# Substitutions in a minibinder against a Chloroflexota NADH:ubiquinone oxidoreductase 30 kDa subunit domain-containing protein

The target is an NADH:ubiquinone oxidoreductase 30 kDa subunit domain-containing protein from Chloroflexota.

Target sequence: MTTERNLLHAQSILGDLTTDWSQPAPDRYDAFVQPDNLVAVVTTLHQDRWGYLAAITGLDKGPEVGEFEVLYHFCADAAVLTLRVIIDRADPVMPSICGVMLYASPYERETGEMLGITFAGTPDDAWLFLPDDWQSEVFPLRKDAVLNGNGGGDA

Starting minibinder: MSEFLEKYFERKIERAEEFLKYYKKEAEKNLDPEEAKEAIKEMEAAFKNAREVMYEYYPENEEYFFQ

The two are predicted to dock like this:
Amino acid sequence: MTTERNLLHAQSILGDLTTDWSQPAPDRYDAFVQPDNLVAVVTTLHQDRWGYLAAITGLDKGPEVGEFEVLYHFCADAAVLTLRVIIDRADPVMPSICGVMLYASPYERETGEMLGITFAGTPDDAWLFLPDDWQSEVFPLRKDAVLNGNGGGDA
Amino acid sequence: MSEFLEKYFERKIERAEEFLKYYKKEAEKNLDPEEAKEAIKEMEAAFKNAREVMYEYYPENEEYFFQ
């Protein structure tokens, strides 16, 4: 099967740069990537012309867990490979992949403004969606965000 | 504010669809017609799955708040 062969190829070329490969659904594959390996992983996929980056998703696991997760969804053939990167919520720094894939810039900008994640080396960190008068330390996708002055119920 | 976040996710999906459209055009340009048709079919199937993943993390879904 072409899709299975392409995914096995990705796993082979990424090697020890990735861990904990899994198949959460028949056409969905996940792998974990340490932040320090992310640029190398994306560079390897890019140089191989393996699929394309469809989106970046940021997730706040909450102040008690103390982690953000940033997901990089690559589409190849009929399948999605999701690279899962966990970072410390207290020091939320991701390496930028814009040096490899400049078109990732809007996704890095939106993730940064929504969660307060710094993408080190990103070419443009200006807001895309937040209005100019937005309160600069309020990140609307954080689980403890206080929005429009309504702070009730947040942990 | 859920109205603001809904617009954010709508625009995020639209952007991903614009990039998909670009990649489909690249396939038509660089592959013979039969190969391009099959590649585009596969790209569309993969994008449907990616869109589902993006919706799982949509702010109005419980999964967004329980991970």
């Amino acid at each position: 099967m072409t899709t299975e062969r392409n995914l096995l190829h990705a796993q082979s070329i990424l090697g020890d740069l990735t861990t904990d490969w899994s198949q959460p659904a028949p056409d969905r594959y996940d792998a974990f990537v340490q932040p320090d390996n992310l640029v190398a992983v994306v560079t390897t996929l890019h140089q191989d012309r393996w699929g394309y980056l469809a989106a970046i998703t940021g997730l706040d696991k909450g102040p008690e867990v103390g982690e953000f997760e940033v997901l990089y969804h690559f589409c190849a053939d009929a399948a999605v490979l999701t690279l899962r990167v966990i970072i410390d919520r207290a020091d939320p720094v991701m390496p930028s992949i814009c040096g490899v894939m400049l078109y990732a810039s809007p996704y890095e900008r939106e993730t940064g403004e929504m969660l307060g994640i710094t993408f080190a080396g990103t070419p443009d960190d200006a807001w895309l969606f937040l209005p100019d008068d937005w309160q600069s330390e309020v990140f609307p996708l954080r689980k403890d965000a206080v929005l429009n002055g309504n702070g009730g119920g947040d942990a | 504010m859920s109205e603001f976040l809904e617009k954010y996710f709508e625009r995020k999906i639209e952007r991903a669809e614009e990039f998909l459209k670009y990649y489909k055009k690249e396939a038509e340009k660089n592959l013979d017609p039969e190969e391009a048709k099959e590649a585009i079919k596969e790209m569309e199937a993969a994008f449907k799955n990616a869109r589902e993943v993006m919706y799982e993390y949509y702010p109005e879904n419980e999964e967004y708040f329980f991970q």

All structures and effects described here are computed rather than measured, and real binding may differ.

## p.Arg15Leu/p.Ala50Gln

This mutant is predicted to bind more weakly than its parent, the starting design. In the parent, Arg15 in binder helix 1 lies against target Pro106 and Tyr107, while Ala50 in helix 2 only grazes target Ala54, Cys75 and Val80. The mutant cannot be placed reliably, and the effects of the two substitutions cannot be separated.

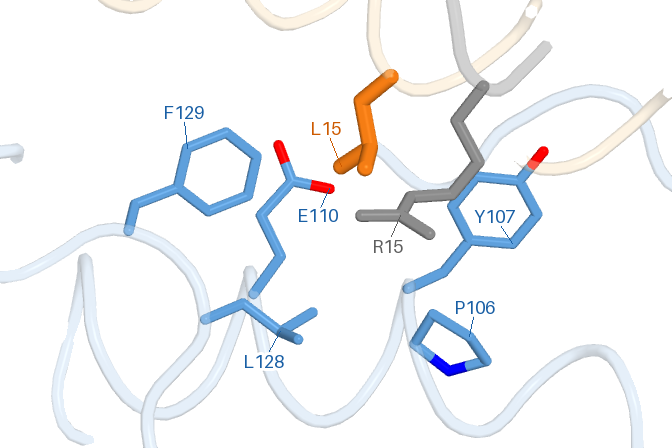
Binder p.Arg15Leu near target Pro106, Tyr107 and Glu110, with the old side chain gray, the new one orange and target residues blue. These views use one predicted model apiece and draw its polar contacts as dashes; a bond that most other predictions lack is treated as absent in the text.

## p.Met43Gln

The calculation disfavors this helix 2 substitution. Met43 only brushes target Tyr52 and Asp77, and the mutant has no dependable binding mode. Such faint contacts do not explain the loss.

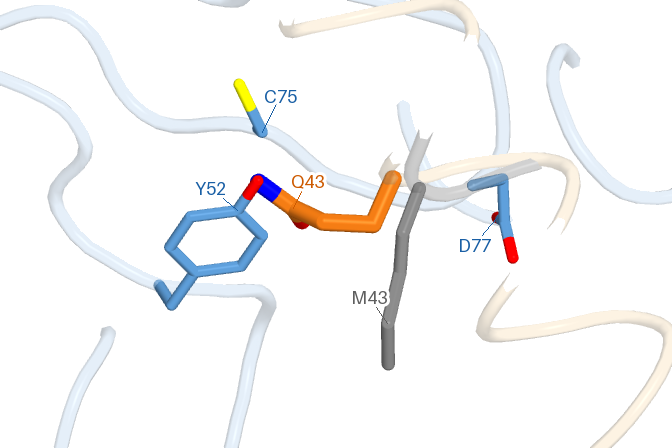
Binder p.Met43Gln laid onto the parent's pose, near target Tyr52, Cys75 and Asp77.

## p.Phe4Gln

Glutamine at this position in helix 1 is predicted to be strongly deleterious. Phe4 rests in a hydrophobic patch formed by target Met114, Phe129, Leu130 and Pro140, and without it the binder's placement becomes uncertain. A polar amide is probably a poor replacement for a ring that buries nonpolar surface.

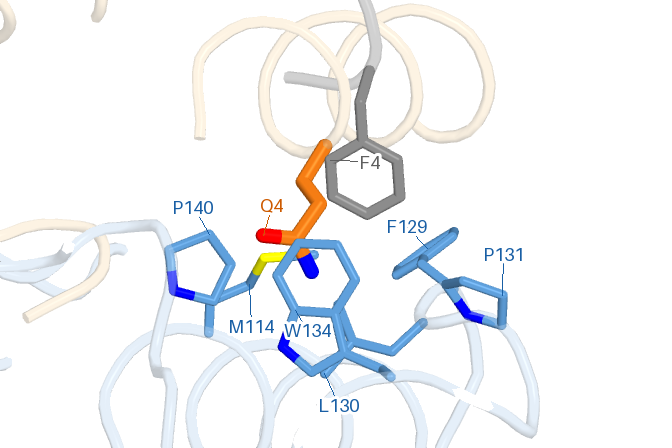
Binder p.Phe4Gln laid onto the parent's pose, near target Met114, Phe129, Leu130 and Pro140.

## p.Tyr23Val/p.Tyr64Trp

The double mutant is a poorer predicted binder. In the parent, Tyr23 in helix 1 contacts target Tyr52 and hydrogen-bonds to target Tyr103. Tyr64, in the binder's C-terminal loop, lies on target Leu141 and bonds to its backbone, while its own backbone bonds to target Lys143. No trustworthy complex emerges, and either the smaller valine or the bulkier tryptophan could be responsible.

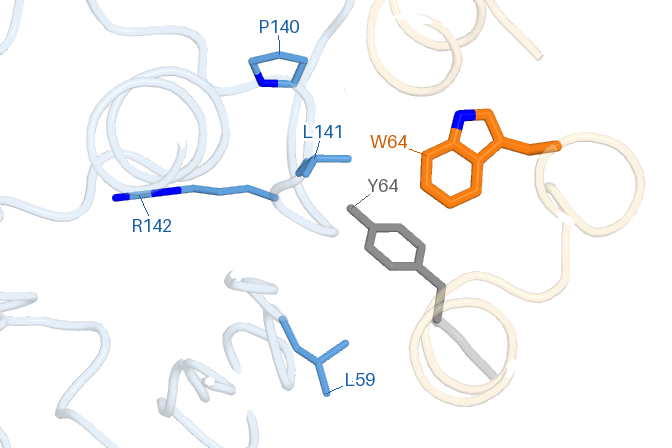
Binder p.Tyr64Trp laid onto the parent's pose, near target Leu59, Pro140, Leu141 and Arg142.

## p.Ala50Leu

With leucine at position 50, the binder is predicted to bind much more tightly. Alanine hardly reaches the target's strands, whereas Leu50 packs against target His73 and Cys75, probably filling space that a methyl group leaves empty. The gain comes despite losses elsewhere: binder Arg11 leaves target Phe129, binder Val53 leaves target His73, and binder Lys12 loses its salt bridge to target Glu110. This mutant becomes the parent.

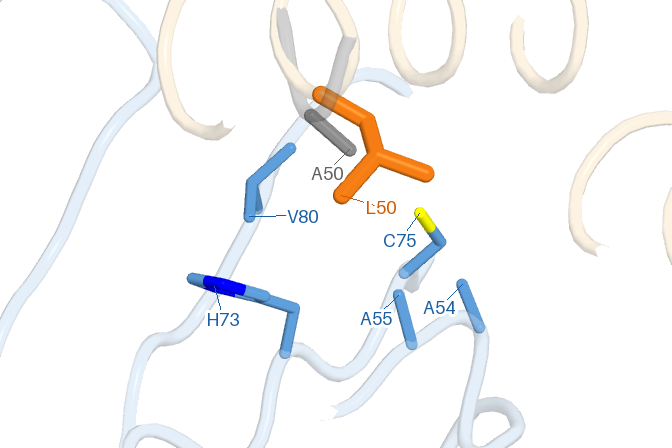
Binder p.Ala50Leu beside target Ala54, His73, Cys75 and Val80.

## p.Tyr64Glu

This loop substitution is predicted to be neutral, and the parent is kept. Tyr64 now hydrogen-bonds to the backbone of target Asp60 and Leu141 and leans on target Leu141 and Lys143. Glu64 makes no lasting contact, although binder Arg11 returns to target Phe129. The tyrosine's contacts therefore seem dispensable in this parent.

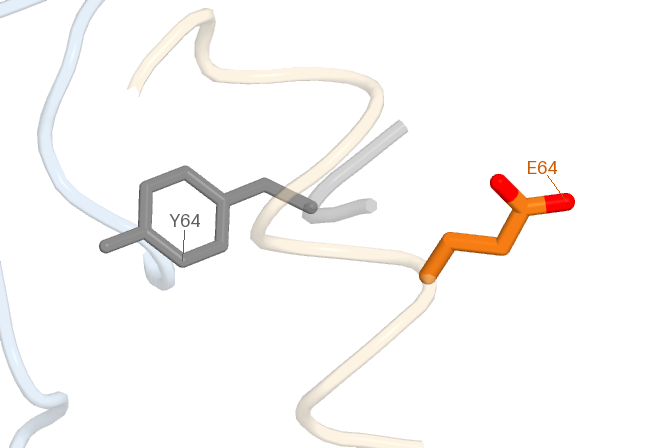
Binder p.Tyr64Glu, with the parent laid onto the mutant's pose and no target residue close enough to draw.

## p.Val53Gly

Glycine at this helix 2 position is strongly disfavored by the calculation. Val53 sits against target Arg28, and the mutant finds no convincing position on the target. Glycine removes that packing and also tends to destabilize helices, so both effects may contribute.

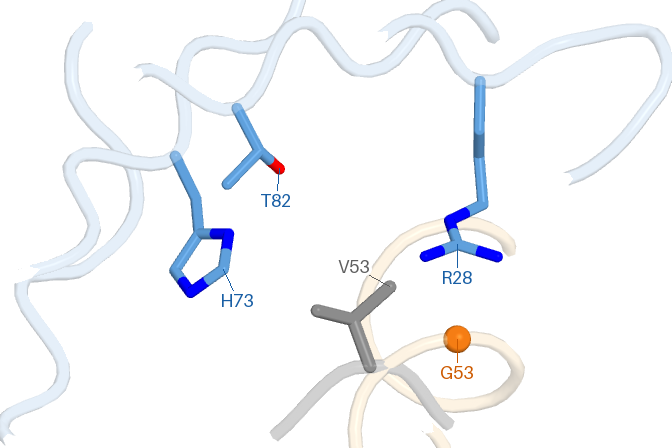
Binder p.Val53Gly near target Arg28, His73 and Thr82.

## p.Phe4Tyr

Adding a hydroxyl to the ring at position 4 is predicted to be harmful. Phe4 contacts target Met114, Phe129, Leu130, Trp134 and Pro140. Of these, Tyr4 keeps only Trp134, lying instead against target Pro131, Asn150 and Gly151, and binder Met54 loses target Ala55. Together with the glutamine result, this suggests that the patch accommodates polar groups poorly, even on an aromatic ring.

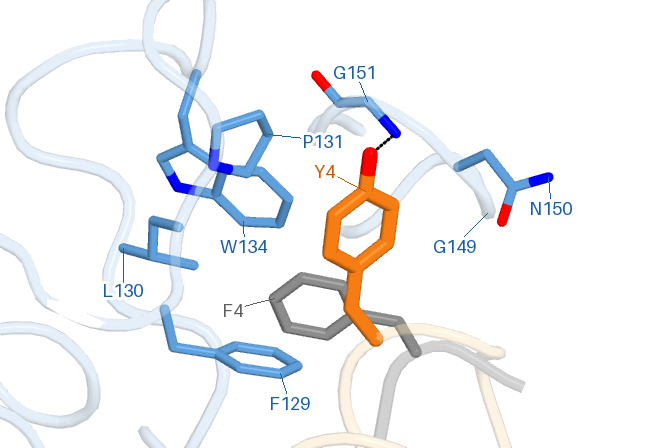
Binder p.Phe4Tyr among target Phe129, Leu130, Pro131, Trp134, Asn150 and Gly151.

## p.Lys12Asn/p.Tyr23Arg

These helix 1 substitutions together give a better predicted binder. Lys12 hydrogen-bonds to the backbone of target Ile56, whereas the shorter Asn12 rests on target Tyr107. Arg23 keeps the tyrosine's contact with target Tyr52 but not its hydrogen bond to target Tyr103.

The binder also shifts on the target. Its Tyr8 gains hydrogen bonds to target Thr111 and the backbone of target Gly58. Its Phe4 exchanges target Phe129 and Leu130 for Leu147, and its Lys7 also leaves target Phe129. The new seating may account for the gain, but neither substitution can be credited alone. Both are carried into the new parent.

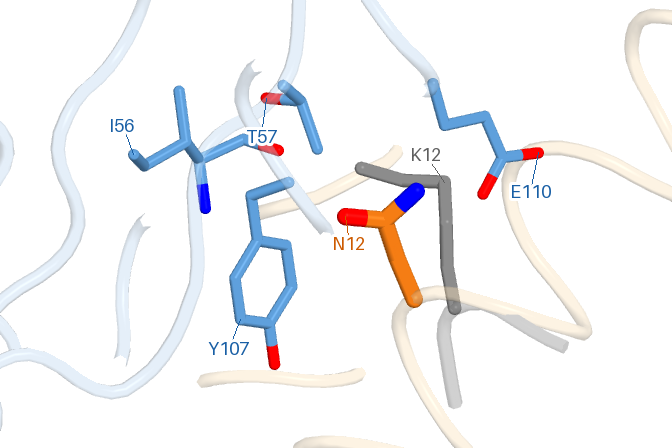
Binder p.Lys12Asn near target Ile56, Thr57, Tyr107 and Glu110.

## p.Glu42Ile/p.Ala45Lys

This pair in helix 2 makes essentially no predicted difference and is not kept. Glu42 lies against target Asp77, placing like charges together. Ile42 removes that pairing and touches both Asp77 and Ala78 on the target loop, while Lys45 contacts target Ala78 just as alanine does. Any benefit may be offset elsewhere, as binder Met54 and Tyr58 lose target Thr57 and Leu59, respectively.

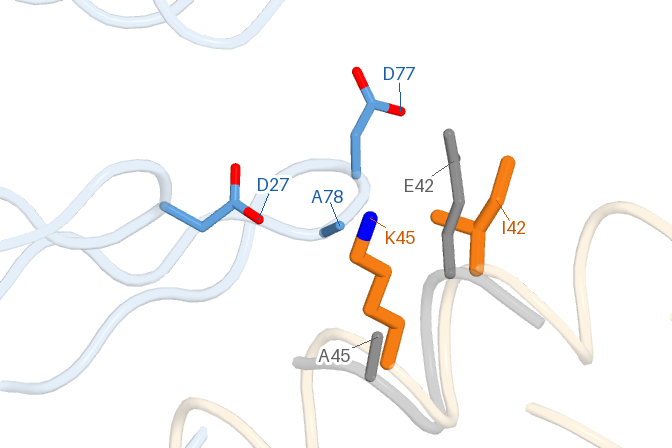
Binder p.Glu42Ile/p.Ala45Lys beside target Asp27, Asp77 and Ala78.

## p.Tyr57Val

Valine at this position late in helix 2 is predicted to be beneficial. Tyr57 hydrogen-bonds to target Asp30 and packs against target Leu71 and Arg84, and Val57 keeps only Leu71. Elsewhere, binder Asn12 gains hydrogen bonds to target Thr57 and the backbone of target Ile56, and binder Asn49 gains contact with target Arg28. Binder Glu52 loses its salt bridge to that arginine, and binder Met54 and Tyr58 part from target Thr57 and Leu59.

The smaller side chain may let the helices settle into a better fit, which would explain why giving up local contacts helps. This mutant is the new parent.

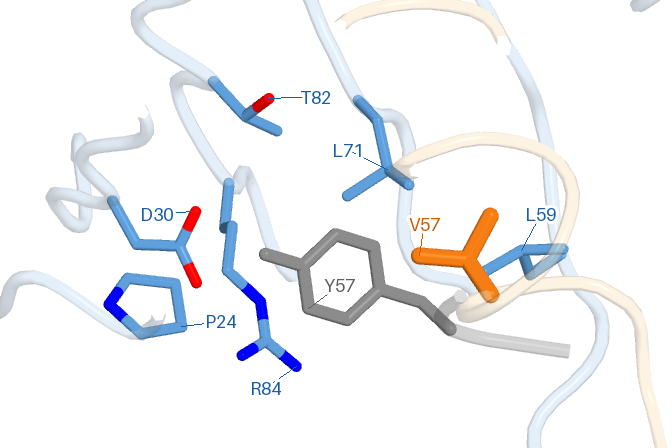
Binder p.Tyr57Val near target Asp30, Leu59, Leu71 and Arg84.

## p.Arg15Leu/p.Glu18Phe

Much weaker binding is predicted for this helix 1 mutant. In the parent, Arg15 packs against target Pro106 and Tyr107, forms a salt bridge with target Glu110 and bonds through its backbone to target Tyr103. Leu15 preserves only the packing. Neither glutamate nor phenylalanine at position 18 holds a stable contact with the target. Binder Phe19 moves from target Tyr52 to Tyr107, and binder Val57 picks up target Leu59. The lost salt bridge is a plausible cost, although this pair alone cannot show each substitution's share.

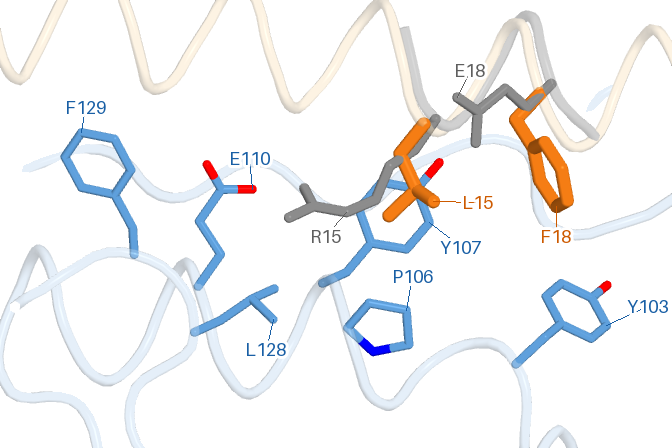
Binder p.Arg15Leu/p.Glu18Phe near target Tyr103, Pro106, Tyr107 and Glu110.

## p.Glu42Asn

The calculation treats this substitution as harmless but no improvement, so the parent stays. Asn42 keeps the glutamate's contact with target Asp77 without its negative charge. Since the mutant containing Ile42 is also neutral, repulsion at this spot appears to matter little.

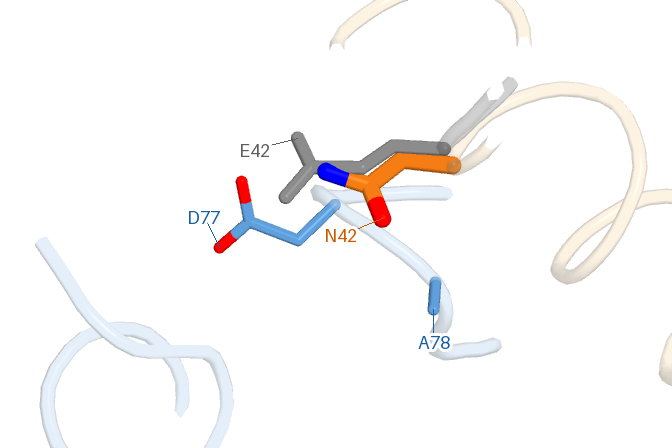
Binder p.Glu42Asn beside target Asp77 and Ala78.

## p.Arg15Leu

On its own, this substitution is predicted to be deleterious, though less so than when paired with p.Glu18Phe. Leu15 again keeps target Pro106 and Tyr107 while losing the bonds to target Glu110 and Tyr103, and binder Phe19 and Val57 rearrange as before. Arginine probably suits the site because its aliphatic stem can pack while its charged tip pairs with the glutamate. The comparison also suggests that binder Phe18 adds a penalty, which the contacts do not explain.

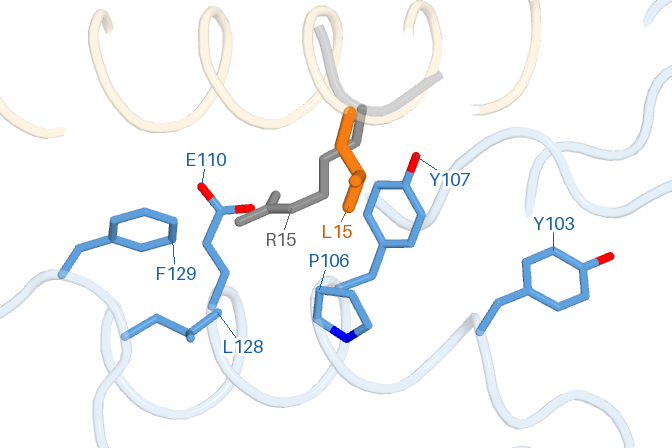
Binder p.Arg15Leu near target Tyr103, Pro106, Tyr107 and Glu110.

## p.Asn49Gln

Lengthening this helix 2 side chain by one methylene gives a far poorer predicted binder. Asn49 lies against target Arg28 and hydrogen-bonds to the backbone of target Ala78. Gln49 retains the packing but loses the bond, and new contacts from binder Phe4 to target Phe129 and from binder Val57 to target Leu59 do not compensate. The amide probably needs asparagine's shorter reach to meet that backbone.

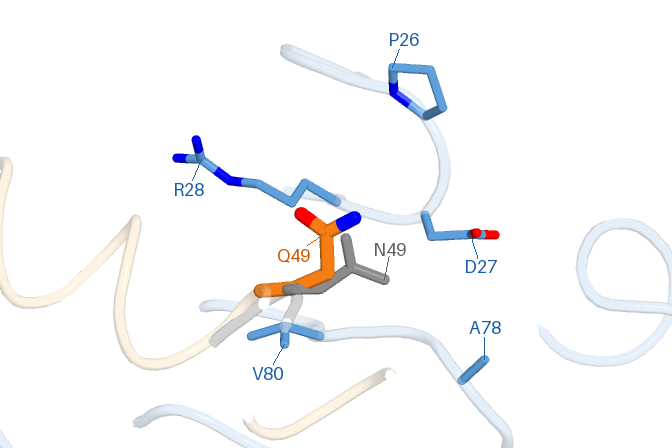
Binder p.Asn49Gln near target Asp27, Arg28, Ala78 and Val80.

## p.Arg15Leu/p.Asn49Gln

The combination is heavily disfavored by the calculation, as p.Asn49Gln is alone. Leu15 still packs on target Pro106 and Tyr107 without the arginine's polar bonds. Gln49 lacks the bond to target Ala78 and now only skims that residue and target Asp27, Arg28 and Val80. Binder Phe4 loses target Met114, binder Arg11 loses its packing on target Glu110, and binder Phe19 again trades target Tyr52 for Tyr107. Each helix appears to have lost a polar anchor.

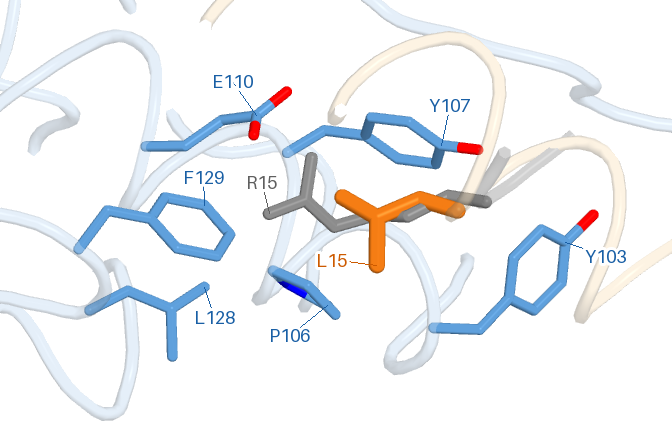
Binder p.Arg15Leu, in the mutant also carrying p.Asn49Gln, near target Tyr103, Pro106, Tyr107 and Glu110.

## The final design

The best design is p.Lys12Asn/p.Tyr23Arg/p.Ala50Leu/p.Tyr57Val. It is predicted to bind much more tightly than the starting minibinder, with a confidently modelled interface.

Final sequence: MSEFLEKYFERNIERAEEFLKYRKKEAEKNLDPEEAKEAIKEMEAAFKNLREVMYEVYPENEEYFFQ

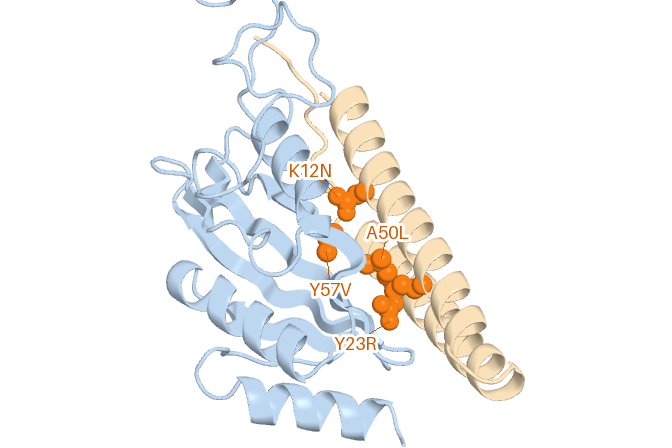
The final complex, with the target pale blue, the binder pale orange and side chains that differ from the start as orange spheres.

## What the predictions favor

On binder helix 1, the predictions favor a nonpolar ring at position 4, where phenylalanine meets target Met114, Trp134, Pro140 and Leu147. Position 15 suits arginine, which both packs on target Pro106 and Tyr107 and pairs with target Glu110. Binder Tyr8 and Asn12 supply hydrogen bonds to the target strand running from Ile56 to Gly58, although Tyr8 is untested and Asn12 is tested only together with Arg23.

On binder helix 2, side-chain size appears decisive. The predictions favor asparagine at 49 to reach the backbone of target Ala78, leucine at 50 against target His73 and Val80, valine at 53 against target Arg28, and a compact valine at 57 against target Leu71.

They disfavor glutamine or tyrosine at binder position 4, leucine at 15, glutamine at 43 or 49, glycine at 53 and probably phenylalanine at 18. Binder positions 42, 45 and 64 tolerate the substitutions in the neutral mutants, and removing the like charge beside target Asp77 brings no predicted gain.